# Designing a minibinder for 6-carboxy-5,6,7,8-tetrahydropterin synthase

This site poses a mixed chemical problem. Exposed backbone groups lie among histidines, hydrophobic side chains and acidic residues, so a binder must cover nonpolar surface while replacing the hydrogen bonds that polar groups make with water. The target is 6-carboxy-5,6,7,8-tetrahydropterin synthase from Lentisphaerota, and the binder has 68 residues.

Target sequence: MYRICKIMWIETGHFLSSSKNSSNCRMPHGHSRKVEIVLASKKLDENSMVCDFQIIKSAFGEFIDSFDHAMLINKNSKHYSYFKENFERVIPFDTDPTSEIISEYFFKHIESQLIREKVYTNKDGVTYAIGDYVFLERVRVWETSSCWAEYSGE

Starting design: GKKKKRKIVIIVEKKTDEEFLIYKDDGKKNELIAFSYEFGSAEWLAEEYAKMYKRQNYEPTIEYKEEN

The predicted pose of the binder on its target:
Amino acid sequence: MYRICKIMWIETGHFLSSSKNSSNCRMPHGHSRKVEIVLASKKLDENSMVCDFQIIKSAFGEFIDSFDHAMLINKNSKHYSYFKENFERVIPFDTDPTSEIISEYFFKHIESQLIREKVYTNKDGVTYAIGDYVFLERVRVWETSSCWAEYSGE
Amino acid sequence: GKKKKRKIVIIVEKKTDEEFLIYKDDGKKNELIAFSYEFGSAEWLAEEYAKMYKRQNYEPTIEYKEEN
């Protein structure tokens, strides 16, 4: 099994309105999150790669970047309307957007896109193909410099 | 007439390498409004709050400081 990883960074805010403890999680707080996207395959392409690393940015970069500088918030929070009215980018979740929930959300979106689209063109007009034998193995979302959560599918 | 915008300061205070507190100060009250684990997200939050207050006819500035 061969694996490649692309790391992307997003600046996010969130808070967990459903937390039962008195932790700082009930106050708006920010994370500089590292996002790891891991593609895997049992064989290599004609260039001895899983795929070109540039294809990961071309294929999924815009989606990941749509979460950059965003407030991620449970849409059922009493604070949702305040942030939606006052922040430029607010992304609603059906539950508290923990690192686990974010990693699952990213995984499902990227996997769905990878199944539908195998050919990508970058901003320079260069076209890349991902082999049908390549799959999304996991997405890891870092909470801090020392802890992370990941989702690897069902 | 002349528009007069109320001044507000958004303060990012570094407590540790992994703890940044974000306050607003309108000259009468200093209020904790958010926090962050990293400088990059603290900087973004401070800028976002400044944009929000600018839309509310404040004149926001951002200050960065460390705990002594």

Every structure and binding outcome here is computed, and none is measured.

In the starting model, the binder's third strand and the following loop pair with the backbone of target P28 and G30. Its first helix reaches from target E11 to a patch around target F87. Below, target residues are marked as such, and all others belong to the binder. Each trial starts from, and is compared with, the best design so far.

## Trial 1

Is the combination E38->W, E48->I and K51->G an upgrade?

Prediction: No, a large downgrade, with no reliable bound arrangement. Originally, loop residue E38 hydrogen-bonds to the backbone of target S32, while helix residues E48 and K51 engage target E88. Glycine cannot keep the K51 salt bridge and may loosen the helix, though no single substitution can be blamed.

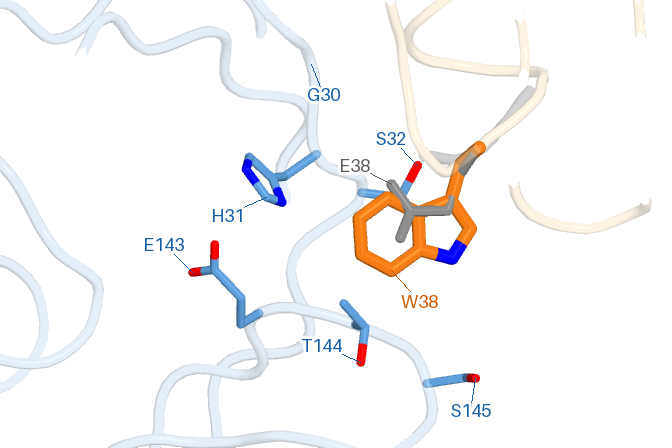
E38->W near target G30 to S32 and E143 to S145, with the old side chain gray, the new one orange and target residues blue. Only one of the repeated predictions is pictured each time, with dashes for its possible hydrogen bonds; the discussion ignores those that don't recur across predictions.

## Trial 2

Are A34->I, F35->H and E48->D together favourable or unfavourable for binding?

Prediction: Strongly unfavourable. In the starting strand, A34 touches target P28, and F35 lies against target N24, M27 and H29. The variant cannot be placed with confidence. Extra bulk at 34, polarity at 35 or a shorter reach toward target E88 could each contribute.

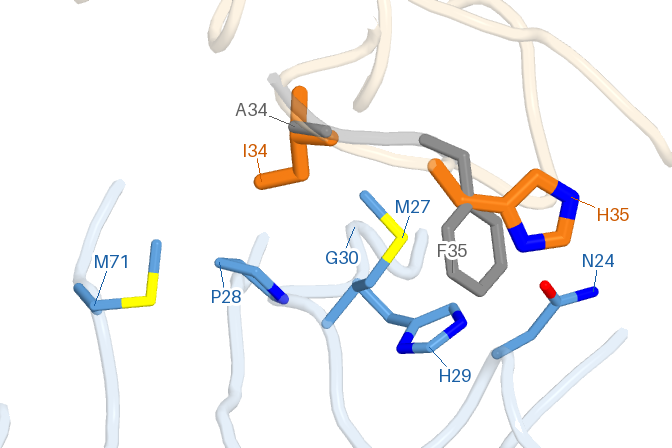
F35->H and A34->I near target N24 and M27 to G30.

## Trial 3

Would you expect S36->D, G40->N and S41->N to destabilise the complex?

Prediction: Yes, probably severely, and no convincing complex emerges. Strand residue S36 and helix residue S41 normally sit against target G30, while G40 grazes target E11 and S32. All three substitutions add bulk, which may prevent the backbones from approaching closely.

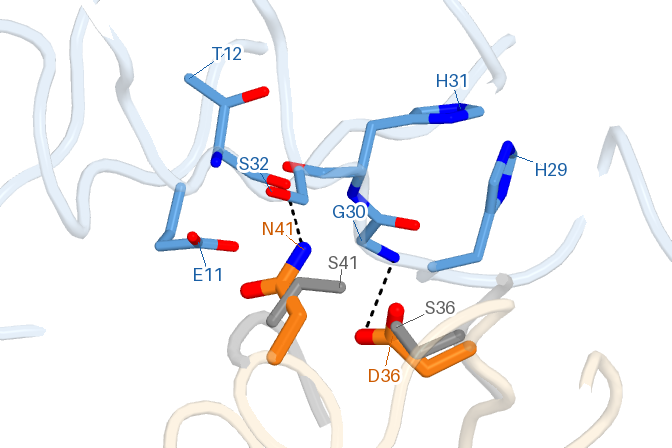
S41->N and S36->D near target E11, T12 and H29 to S32.

## Trial 4

After E18->R, Y49->N and K51->E, how well does the binder bind?

Prediction: Probably far less well, and its placement becomes uncertain. Beforehand, E18 hydrogen-bonds to target S145, Y49 meets target F87, and K51 pairs with target E88. Losing an aromatic ring and setting an acid opposite an acid are plausible costs, but the effects are not separated.

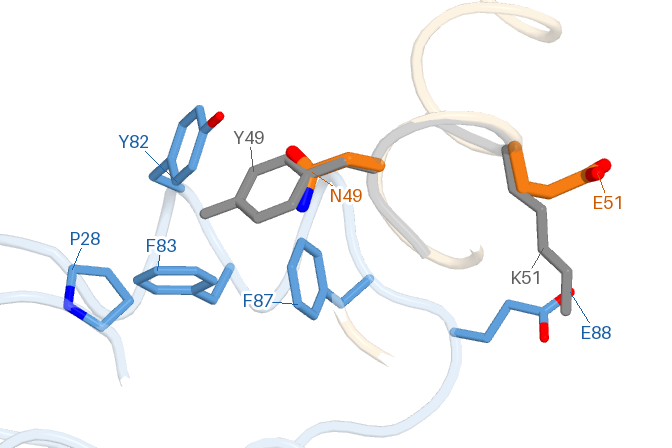
Y49->N and K51->E near target P28, F87 and E88, with the variant laid onto the earlier design's pose.

## Trial 5

Do F35->H, E38->I and E48->S make an upgrade?

Prediction: No, a steep downgrade, leaving no trustworthy contacts to inspect. The original residues touch separate patches, around target M27, S32 and F87 respectively. F35->H recurs from trial 2, hinting that a polar ring suits the target methionine poorly, although other substitutions accompany it both times.

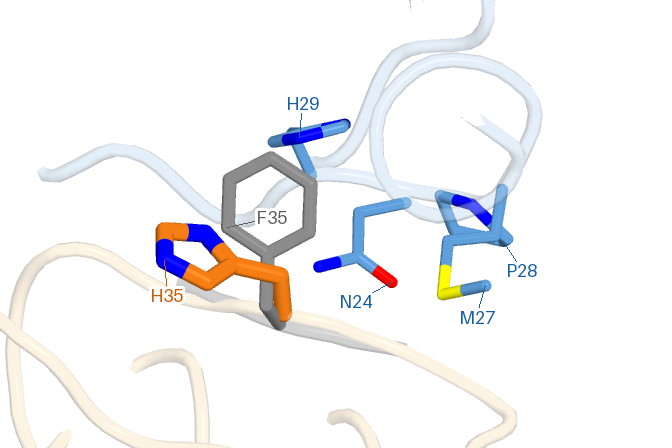
F35->H near target N24, M27, P28 and H29.

## Trial 6

Is combining A34->F, F35->P and E48->R favourable or unfavourable?

Prediction: Very unfavourable, with no dependable binding geometry. F35 makes backbone hydrogen bonds with target P28 and G30. Proline lacks the amide hydrogen needed for full strand pairing, a likely problem alongside any effects of the larger residues at 34 and 48.

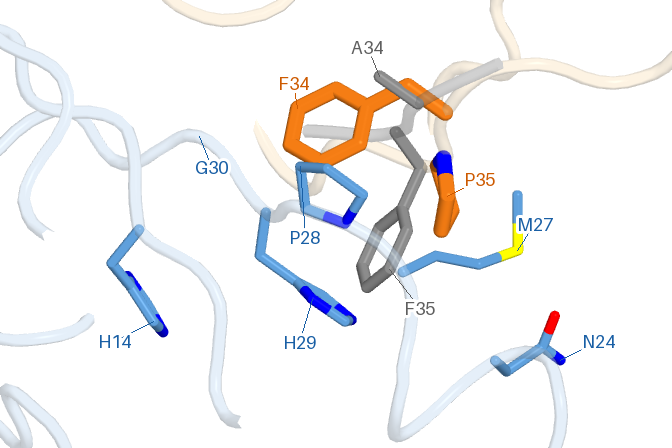
F35->P and A34->F near target H14, N24 and M27 to G30.

## Trial 7

Would S36->K, E48->Q and Y53->F destabilise the complex?

Prediction: Yes, probably greatly. Originally, S36 nestles against target G30, E48 meets target F87 and E88, and Y53 has no lasting target contact. The variant's position is unresolved, so crowding by the long lysine is only a possible explanation. The starting design remains the best design so far.

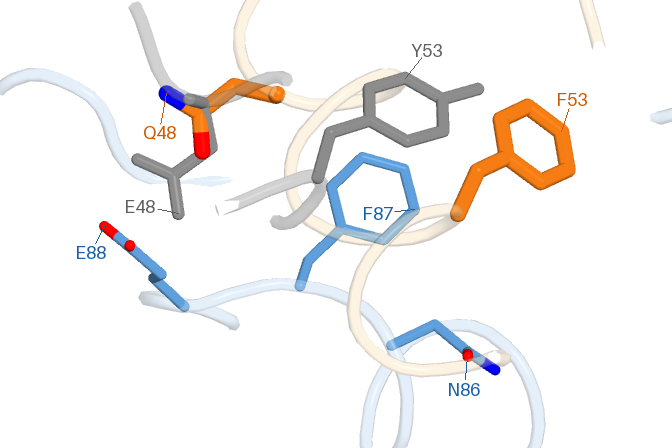
E48->Q and Y53->F near target N86, F87 and E88.

## Trial 8

With L32->V, how well does the binder bind?

Prediction: Probably about as well as before. The shorter strand residue still reaches target M27, suggesting that either hydrophobic side chain serves. F35 loses contact with target N24 and M27 at no evident cost. Leucine stays.

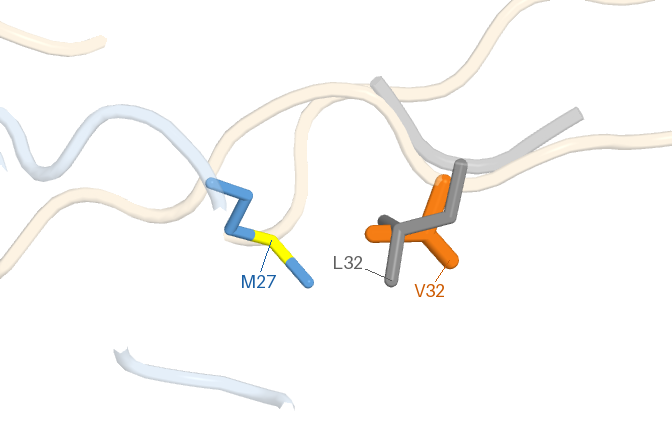
L32->V beside target M27.

## Trial 9

Is R55->K an upgrade?

Prediction: No, more of a sidegrade. This helix arginine hydrogen-bonds to the backbone of target N86, whereas lysine only brushes target E85 and N86. That bond appears to contribute little here. Arginine is retained.

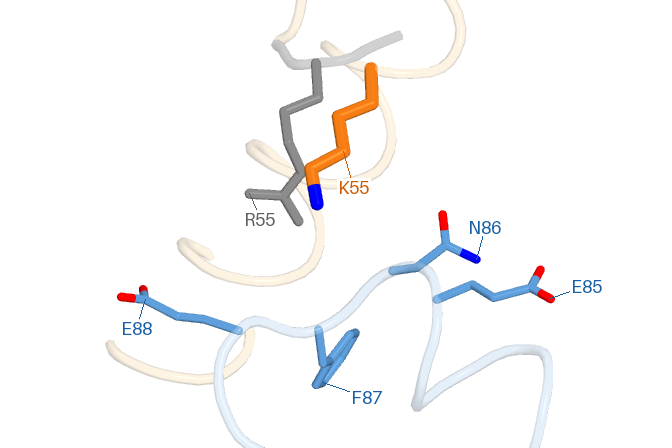
R55->K near target E85 to E88.

## Trial 10

Is M52->Q favourable or unfavourable for binding?

Prediction: Neither; it looks neutral. Helix residue M52 rests against target Y82 and N86. Glutamine touches target N86 and F87 and bonds to the former's backbone, while Q56 loses its hydrogen bond to target N86. The gains and losses may cancel, and methionine stays.

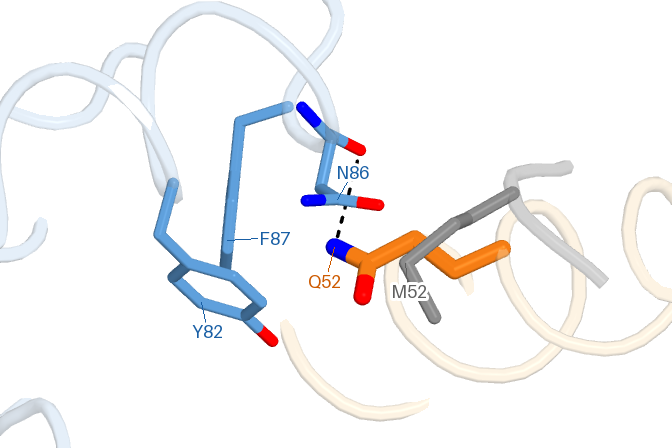
M52->Q near target Y82, N86 and F87.

## Trial 11

Would you expect F35->I to destabilise the complex?

Prediction: No, the complex is likely stabilised. Isoleucine keeps the contact with target M27 and the backbone bonds to target P28 and G30. It gives up target N24 and H29, and Y37 loses target T144, so contacts alone do not explain the gain. The preference of beta-branched residues for strands may help. I35 is carried forward.

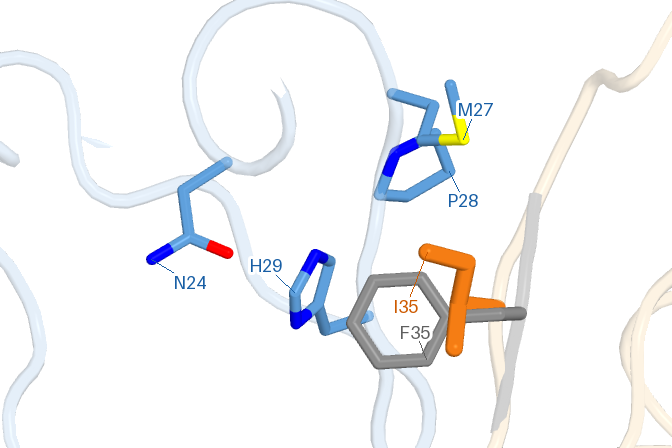
F35->I near target N24, M27, P28 and H29.

## Trial 12

After S36->A, S41->A and W44->Y, how well does the binder bind?

Prediction: Probably better than before. Both alanines still fit against target G30, although position 41 loses a hydrogen bond to the backbone of target H31. On the helix, Y44 keeps tryptophan's packing with target T12, H69 and A70, but not with target G13 or M71. It adds hydrogen bonds to the backbone of target A70 and M71, so its hydroxyl may suit the polar edge of this patch. All three substitutions are kept, with the credit undivided.

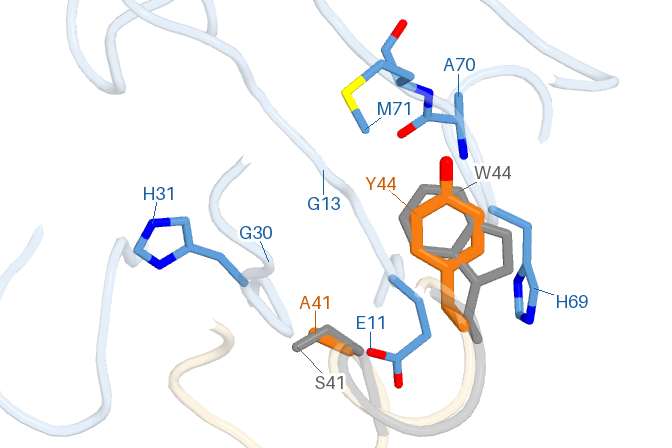
W44->Y and S41->A near target G13, G30, H31 and H69 to M71.

## Trial 13

Is E48->Q an upgrade?

Prediction: No, a sidegrade. Glutamine removes a negative charge beside target E88 and hydrogen-bonds to that side chain, keeping the existing backbone bond. Q48 and K51 also gain packing against target E88. These apparently helpful contacts do not explain the neutral result, and the substitution is not adopted here.

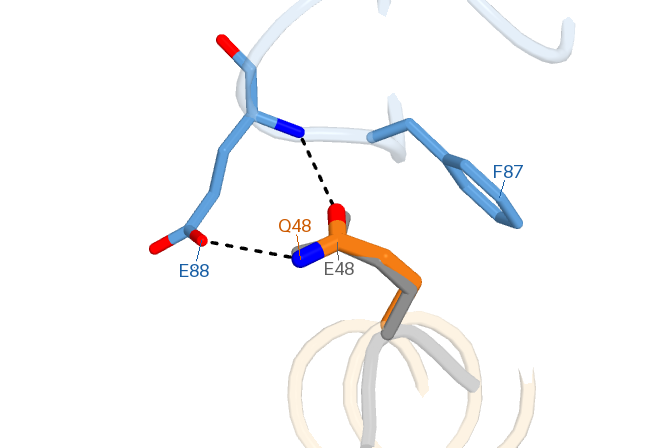
E48->Q beside target F87 and E88.

## Trial 14

Are E38->Q, E48->Q and Q56->H together favourable or unfavourable?

Prediction: Favourable. Q38 retains its contacts with target H31 and S32 and adds a hydrogen bond to the backbone of target E143; unlike a carboxylate, an amide can donate to a carbonyl. Q48 again bonds to target E88, and E18 gains a bond to the backbone of target S145. On the helix, H56 loses the hydrogen bond to target N86. Since E48->Q alone looks neutral, the gain probably needs another substitution or the combination. All three are carried forward.

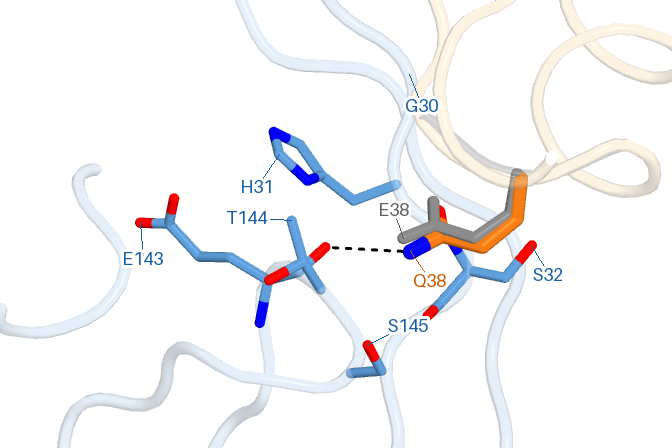
E38->Q near target G30 to S32 and E143 to S145.

## Trial 15

Would E18->L, A36->S and K51->M destabilise the complex?

Prediction: Yes, it is likely destabilised. Leucine loses the loop's hydrogen bonds to target S145, and methionine touches target E88 without a salt bridge. Q38 also loses target H31 and E143, and Q48 its packing against target E88. S36 bonds to the backbone of target G30, apparently too little compensation. None is kept.

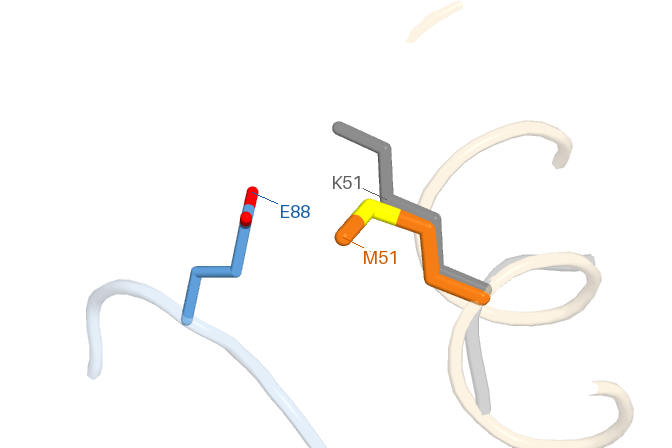
K51->M beside target E88.

## Trial 16

After Y49->F, R55->M and E66->V, how well does the binder bind?

Prediction: Probably about as well as before. Like tyrosine, F49 lies against target P28 and F87, suggesting that the ring does the work. M55 forfeits the bond to the backbone of target N86, and position 66, in the fourth strand, has no consistent target contact. The set is not adopted.

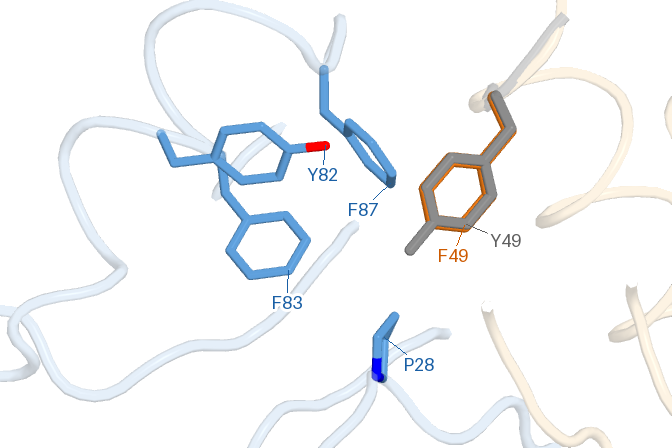
Y49->F near target P28, Y82, F83 and F87.

## Trial 17

Do K2->N, K3->G and Y49->F amount to an upgrade?

Prediction: No, more of a sidegrade. Loop positions 2 and 3 make no sustained target contact before or after. F49 again preserves packing with target P28 and F87, so the hydroxyl seems dispensable. The best design so far is unchanged.

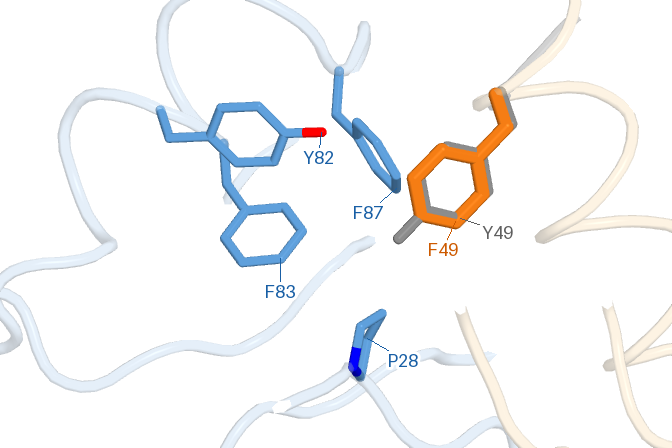
Y49->F with target P28, Y82, F83 and F87.

## Trial 18

Is L21->N favourable or unfavourable for binding?

Prediction: Neither; it looks neutral. This position in the second strand lies outside the interface with either side chain. Y37 regains contact with target T144 without evident benefit, and leucine stays.

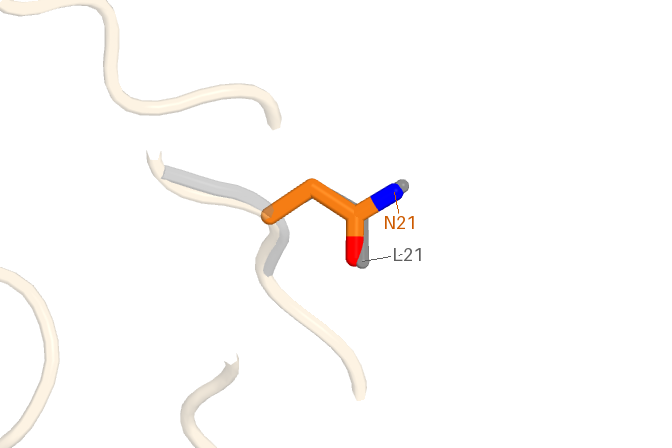
L21->N, with no target residue near enough to draw.

## Trial 19

Would you expect Y37->F, Y44->W and R55->K to destabilise the complex?

Prediction: Yes, it is likely destabilised. F37 keeps its backbone pairing but loses the hydrogen bond to target H29. W44 loses those to the backbone of target A70 and M71, and K55 the one to target N86. Packing broadens at 35, 37 and 44, apparently without compensating. R55->K alone looks neutral in trial 9, which points toward the missing tyrosine hydroxyls, though neither is isolated. None is kept.

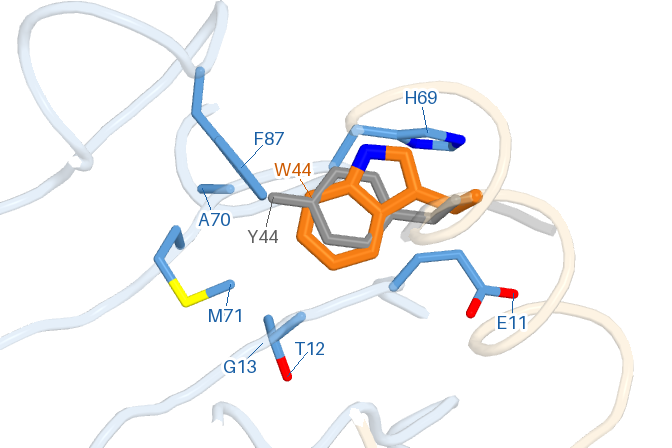
Y44->W near target T12, G13 and H69 to M71.

## The resulting design

The overall best comes from trial 14 and is predicted to bind far better than the start. It carries F35->I, S36->A, E38->Q, S41->A, W44->Y, E48->Q and Q56->H.

Final sequence: GKKKKRKIVIIVEKKTDEEFLIYKDDGKKNELIAIAYQFGAAEYLAEQYAKMYKRHNYEPTIEYKEEN

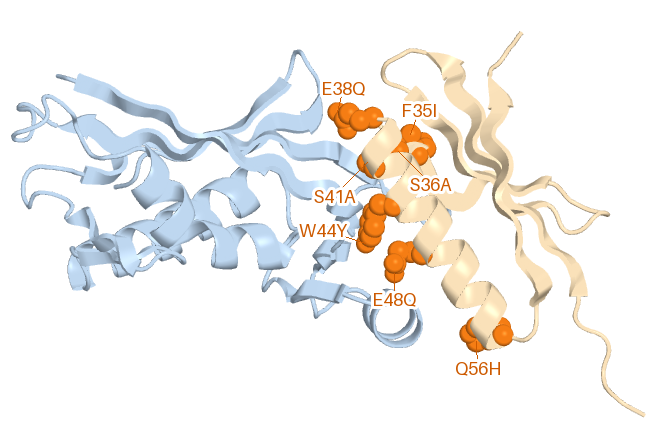
The final complex, with the target pale blue, the binder pale orange and side chains that differ from the start as orange spheres.

## What this target wants

The predictions favour backbone pairing from binder positions 35 and 37 to target P28 and G30. Isoleucine at 35, against target M27, is the only substitution that helps by itself. Small residues at 36 and 41 suit the close approach to target G30.

Around this core, they favour side chains that both pack and hydrogen-bond: Y37 at target H29, Q38 at target S32 and E143, and Y44 at target A70. E18 supplies bonds to target S145, while a neutral amide at 48 and a positive charge at 51 complement target E88. An aromatic ring at 49 covers target P28 and F87. Positions 32, 52 and 55 tolerate the single substitutions tried.

The predictions argue against proline or histidine at 35, bulk at 36 or 41, and trading the polar contacts at 18, 37, 44 and 51 for packing alone. These cautions come from combined substitutions, so each is tentative for any one position.